Mutating a minibinder against prephenate dehydratase

The target is prephenate dehydratase from Acidobacteriota, possibly a single domain of it.

Target sequence: MIVAIQGILGSYSEEAANLLLKDEFSVLECDSFKSVFLALTEERADFAVIPVWNKVIGKITQNVTAINEFGFTKLNSLELPIHHVLVGTTDSTFEQLEIITSQPEAIEQCKRFFLQNPQLSIRAGKDTAMSVKQIVEQGDSRIAAIGSKRAAALYGGKILKENLSDNSENSTLFYLIRKGRQIC

Starting binder: DYENFLLELDMMVVQAKIVLELMREIMAGDERPMYEAMEEMYEYFKRQYEKIKRAGRATREQAEEIERITREFKRLWRQFRRMQAERARQ

Co-folded model of the target and the binder:
Amino acid sequence: MIVAIQGILGSYSEEAANLLLKDEFSVLECDSFKSVFLALTEERADFAVIPVWNKVIGKITQNVTAINEFGFTKLNSLELPIHHVLVGTTDSTFEQLEIITSQPEAIEQCKRFFLQNPQLSIRAGKDTAMSVKQIVEQGDSRIAAIGSKRAAALYGGKILKENLSDNSENSTLFYLIRKGRQIC
Amino acid sequence: DYENFLLELDMMVVQAKIVLELMREIMAGDERPMYEAMEEMYEYFKRQYEKIKRAGRATREQAEEIERITREFKRLWRQFRRMQAERARQ
């Protein structure tokens, strides 16, 4: 059983997949939601796990629209608590940071943190888990990522701050979907 | 590529939101025209971005327009920060 997600191991989408599926599965890591939807239509994946709503930023319209337009079947849903942390290299201190990287949606969920720290620059990343992996691999103590505790543990990052989300009750609604049935 | 271009535009929207929220909290009255000009640039940027998303592509002219607006927004932001620093010394 193959489950497509946008992101890599350590992403919130992977966490949601682990909670939505009872059976063992392999993850197909996609670099975009478009690639996830193509993997379903081309049957390279049996299922996908897709975020459709977040408490801080609201409806993820592009994903909801795509699910409807492709005619994917919703099998289940999960509301996953989102706990953003600040991850640096093992040598990092918060005072040395210059650049914070993550995907735009994660940054938008942490606006208060940036209002309180206007000296920090923001750099775009494709997803939270990849951002954590990249800053650990690069080893630059002036750069940190916003991601999950799971990603920090998986890739060997140091947690510099916790509870970065603007709302302490931040959550994301994920759908478990599959290709719709065709009768031709 | 187009997907990386969209990612950068998404981040520019988020950055502009943060900058404008900060300015609203701390600007002096004589800085309000600068804030309003920057807010207008932000709204114009969002309209151009929505056009690019609906079309599924960006022309060279659209990319150049986006870059020009971004440079001007950043220039005004740096000017605002200099004014804040100068006021703090007085």

All structures and outcomes here come from prediction, and none has been measured experimentally.

Problem: What does Y44E, in the binder's second helix, do to the starting design?

Solution: Predicted binding is improved, and Y44E joins the baseline. Neither side chain steadily touches the target, so any benefit is presumably indirect. Elsewhere, binder E21 gains contact with target K111.

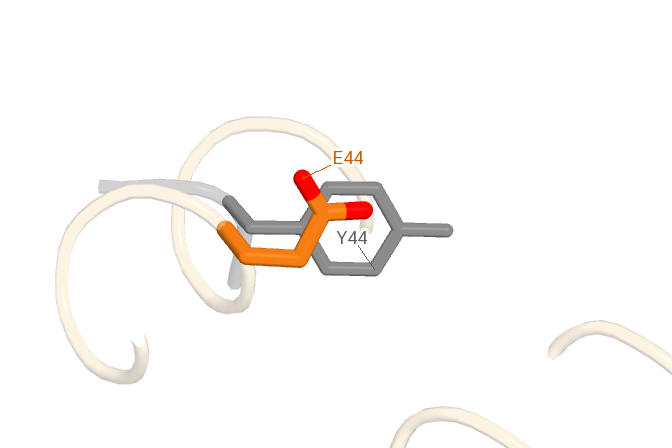
Y44E has no target residue near enough to draw; close-ups show old side chains in gray, new ones in orange and target residues in blue. Each close-up shows one of several predicted models, with close polar atoms joined by dashes; the text counts only contacts that most of the models share.

Problem: How does L7M, in the binder's first helix, fare?

Solution: It comes out far behind in the prediction. Leucine rests against target P104, A124 and K126, whereas methionine leaves the complex without a reliable placement. Both are hydrophobic, so leucine's branched shape probably matters.

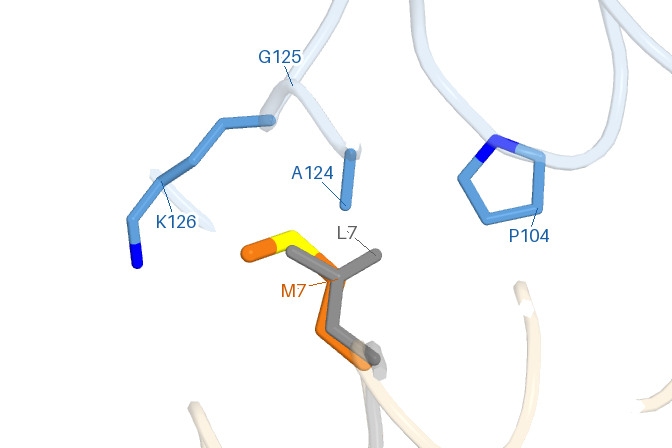
L7M with target P104, A124, G125 and K126.

Problem: What follows from K53R in the second helix?

Solution: Predicted binding is essentially unchanged, and the baseline stays. Both side chains are positive, and neither holds a target contact.

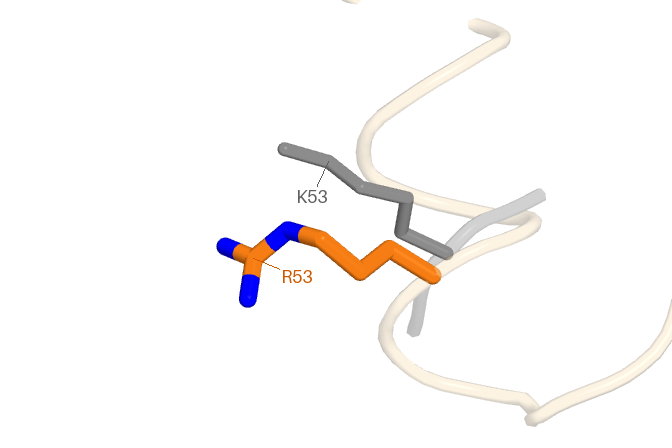
K53R, with no target residue near enough to draw.

Problem: What about E8D/E21Q/E25R, all in the first helix?

Solution: The predicted effect is strongly negative, and the binder's position becomes uncertain. In the baseline, E21 meets target K111, while E8 and E25 only graze target A124 and L115. Removing negative charge near K111 may hurt, but no mutation is tested alone.

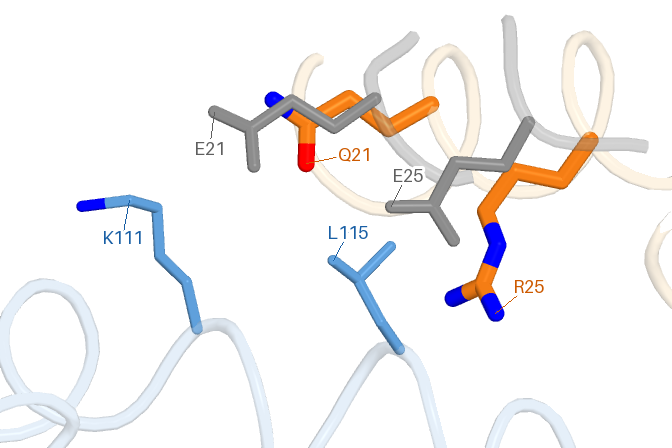
E21Q and E25R with target K111 and L115.

Problem: How does D10K/L22Y/E40R, spanning the first two helices, compare with the baseline?

Solution: It comes out far ahead in the prediction, and all three mutations carry forward. Binder K10 keeps the contact with target P104 and forms a salt bridge to target E105, whose charge would repel the old aspartate. The larger Y22 retains target L115 and reaches P118, which binder W77 now touches too. R40 makes no steady contact, and binder K17 loses its bridge to target E108. Charge matching and broader packing are plausible causes, though their shares cannot be separated.

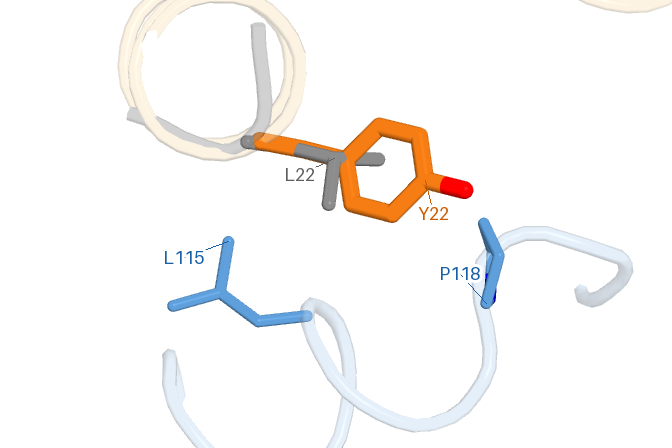
L22Y with target L115 and P118.

Problem: Where does L7P/E21D/K53F leave the design?

Solution: It is predicted to destabilize the complex severely, and no dependable arrangement emerges. Proline can disrupt the helix where binder L7 meets the target, and aspartate may be too short to preserve E21's salt bridge with target K111. Binder K53 only brushes target Q62 in the baseline.

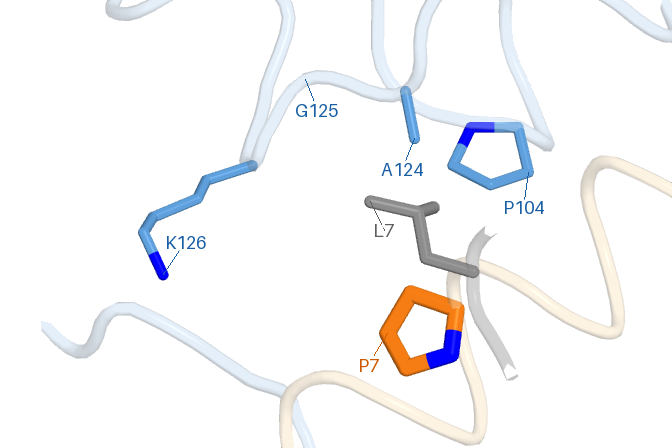
L7P with target P104, A124, G125 and K126.

Problem: What does this round's M11I/K17Q/K53M do?

Solution: Predicted binding is reduced. Binder I11 keeps methionine's partners, target P104, I107, I122 and A124. Binder Q17 hydrogen-bonds to target K111, replacing a repulsion between lysines, but binder E21 loses its bridge to K111. M53 makes no steady contact. That lost bridge or a poorer fit of isoleucine may outweigh the new contacts, which include binder K10 with target Q62.

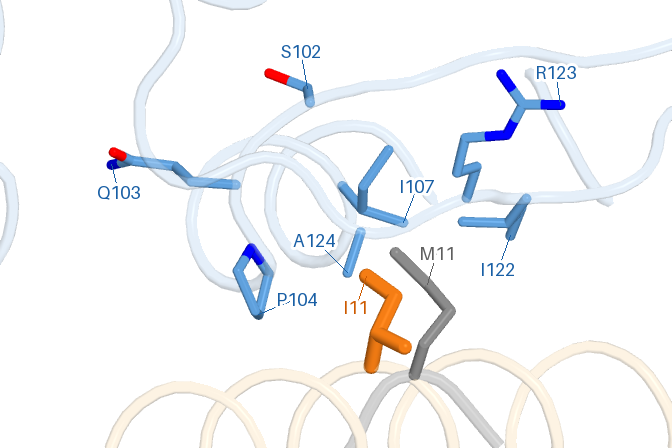
M11I with target residues including P104, I107, I122 and A124.

Problem: How does K53R fare on the current baseline?

Solution: The prediction shows no real change, and lysine stays. Arginine gives up a faint touch on target Q62, which apparently contributes little here.

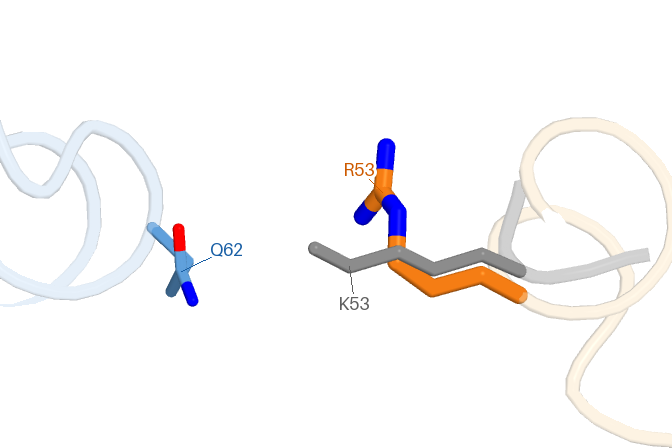
K53R with target Q62.

Problem: What is the effect of V14M/E21M/K53L?

Solution: Predicted binding is sharply reduced, with no trustworthy placement. Binder V14 sits against target P104, I107 and E108, where a longer side chain may not fit. Methionine at 21 also cannot form a salt bridge to target K111. Either could contribute.

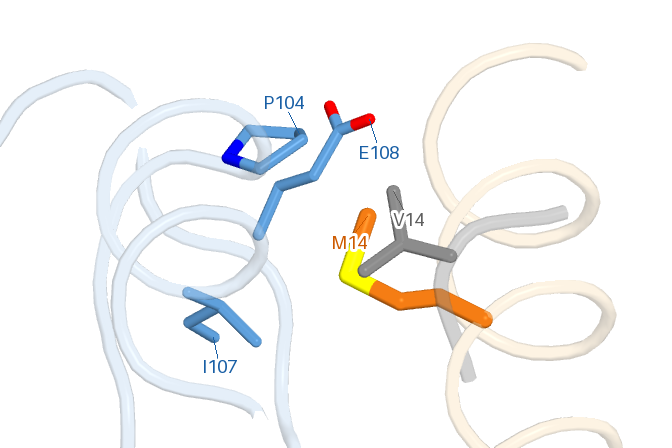
V14M with target P104, I107 and E108.

Problem: What happens with M83Q in the third helix?

Solution: The predicted effect is neutral, so it is not kept. Neither residue engages the target, which probably explains why added polarity matters so little.

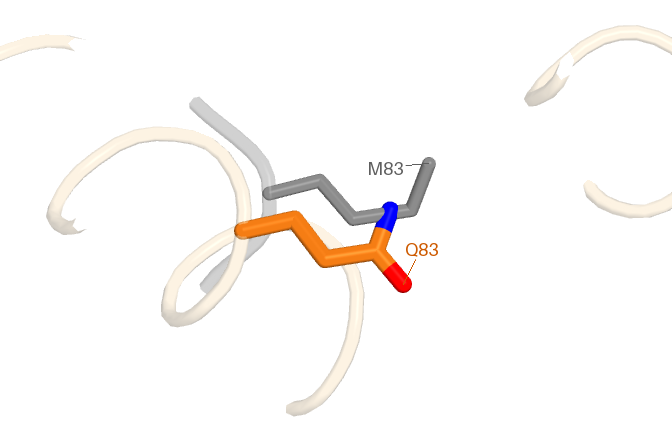
M83Q, with no target residue near enough to draw.

Problem: How does the first helix take M11F/I18K/E21Q?

Solution: The variant falls behind in the prediction, and the binder docks differently. Its bulky F11 leaves target P104 and A124, keeps I107 and I122, and picks up E108, K111 and F114. Binder I18 lies against K111 and F114 in the baseline, but its lysine replacement only skims target L115, perhaps repelled by K111. Q21 has no steady contact.

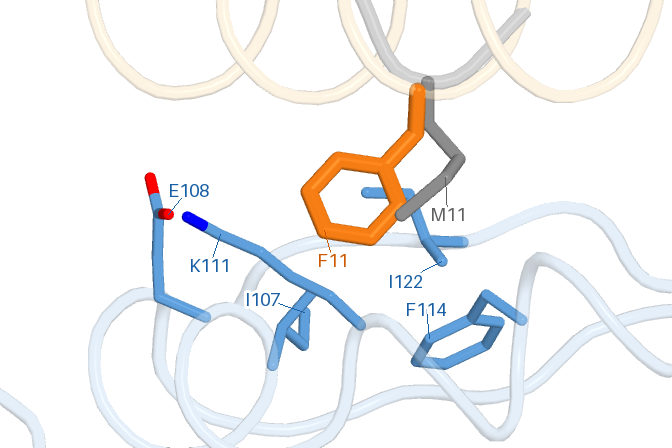
M11F with target I107, E108, K111, F114 and I122, the old binder overlaid on the new pose.

Problem: What comes of N4W/K10W/I18Q in the same helix?

Solution: The predicted effect is heavily negative, and the docking is unresolved. Tryptophan cannot replace binder K10's salt bridge to target E105, and polar glutamine seems ill suited to I18's place against target F114. Binder N4 only grazes target K126 in the baseline.

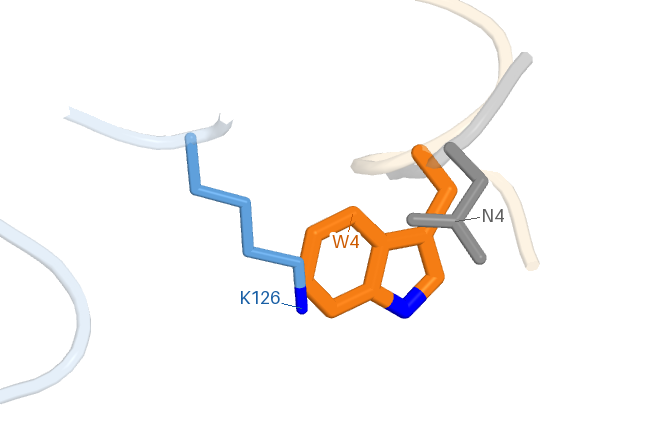
N4W with target K126, the variant overlaid on the earlier design's pose.

Problem: How does K10N/E21Q/R81L, in the first and third helices, turn out?

Solution: It is predicted to destabilize the complex. Binder N10 trades the salt bridge with target E105 for a hydrogen bond, and Q21 keeps target L115 but loses the bridge to K111. L81 has no steady contact, and binder Y22 and W77 both leave target P118. Binder K17 regains its bridge to target E108, apparently too little to compensate.

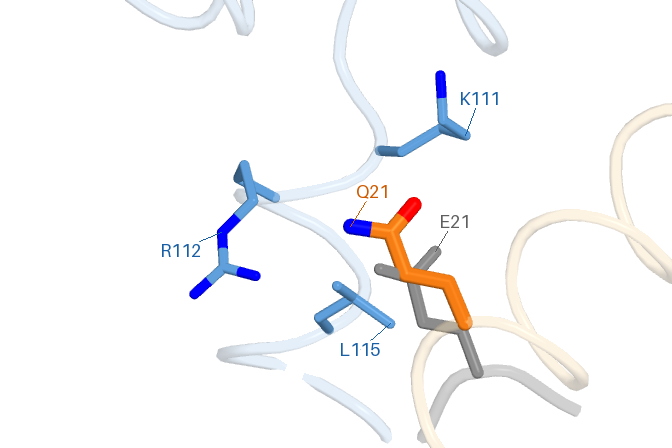
E21Q with target K111, R112 and L115.

Problem: What does a round with K17R/I26V/M34K bring?

Solution: Predicted binding is improved, and the trio enters the baseline. Binder K17 sits near the like charge of target K111, whereas R17 forms a salt bridge with target E108. Positions 26 and 34 have no steady target contact before or after. Arginine's long reach is a likely explanation, although it is not tested alone.

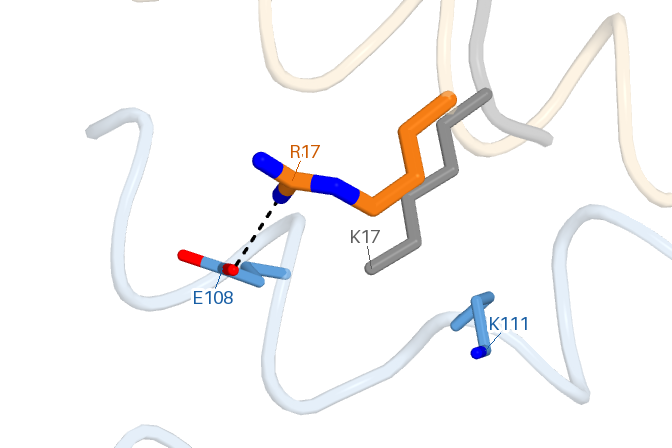
K17R with target E108 and K111.

Problem: What does the single mutation L7T do?

Solution: The predicted effect is large and negative. Threonine keeps target P104 but loses A124 and K126, and binder K10's bridge to target E105 disappears. This smaller, more polar side chain seems unable to fill leucine's space.

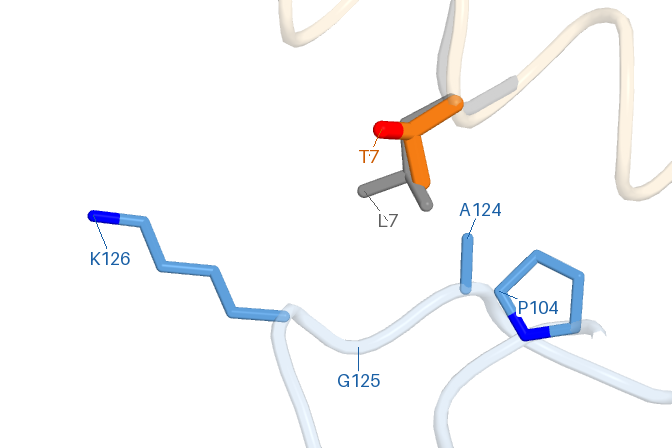
L7T with target P104, A124, G125 and K126.

Problem: And how does L7F/E8D/K53Y compare?

Solution: It lands far behind in the prediction. Binder F7 keeps leucine's partners and adds target G125, D8 has no steady contact, and Y53 lies against target Q62, bonding to its backbone. Other hydrogen bonds appear, but binder M11 loses target I107 and I122. The bulky ring at 7 may pry M11 from that hydrophobic patch, though the other mutations could contribute.

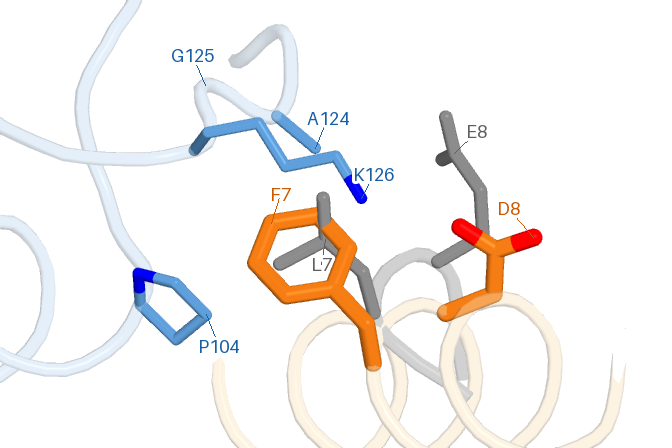
L7F and E8D with target P104, A124, G125 and K126.

Problem: What results from K53N/W77Q/R81N in the second and third helices?

Solution: Predicted binding is reduced. Binder K53's hydrogen bond to target Q62 goes, as do the contacts of W77 and R81 with target P118. The shorter replacements probably cannot reach the target.

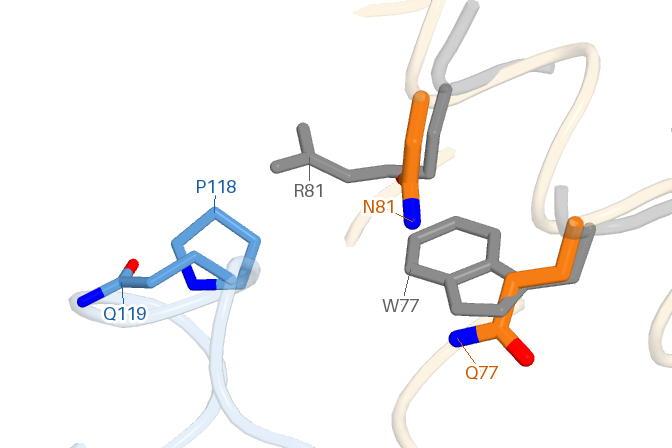
R81N and W77Q with target P118 and Q119.

Problem: How does M11D/R17I/Y22L, in the first helix, fare?

Solution: It is predicted to destabilize the complex greatly, leaving no credible binding position. Aspartate brings charge to the hydrophobic patch under binder M11, isoleucine cannot bridge to target E108, and leucine probably falls short of target P118. All three may contribute.

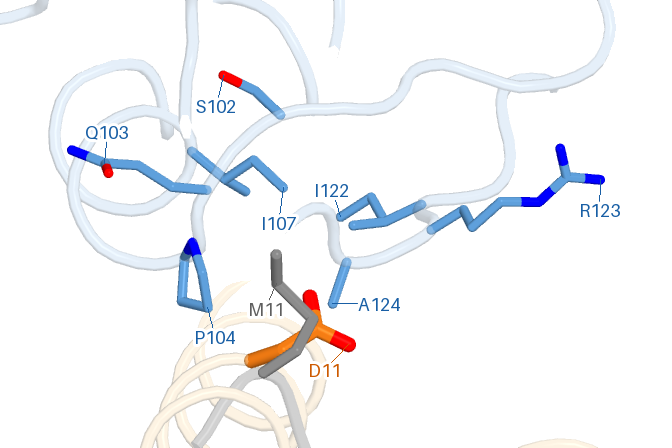
M11D with target residues including P104, I107, I122 and A124.

The best design overall comes from round 14 and carries D10K/K17R/L22Y/I26V/M34K/E40R/Y44E. It is far ahead of the start in the prediction, with a confidently modelled interface.

Final binder: DYENFLLELKMMVVQARIVLEYMREVMAGDERPKYEAMERMYEEFKRQYEKIKRAGRATREQAEEIERITREFKRLWRQFRRMQAERARQ

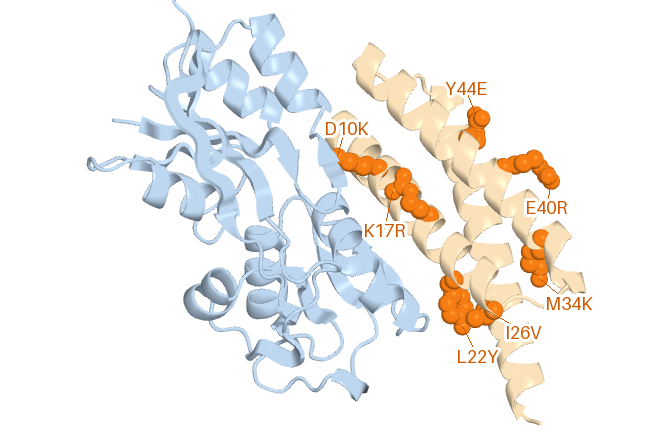
The final complex, with the target pale blue, the binder pale orange and side chains that differ from the start as orange spheres.

For this target, the predictions favor a first helix with a well-fitted hydrophobic face: binder L7 against target P104, A124 and K126; M11 against P104, I107, I122 and A124; compact V14 against I107 and E108; and I18 against K111 and F114. The evidence is clearest for L7, where two single mutations each bring a large predicted loss.

Around that face, they favor complementary charges: binder K10 with target E105, R17 with E108, and E21 with K111. Large side chains at binder Y22, W77 and R81 cover target P118, while Q15 touches target I122 and K53 bonds to target Q62. Most of these preferences rest on combined mutations. Away from the interface, glutamate is favored over tyrosine at binder position 44.

The predictions argue against reshaping L7, adding bulk or charge to the hydrophobic face, and giving up the salt bridges. They also suggest that new hydrogen bonds at the edge are a poor trade for packing at the center.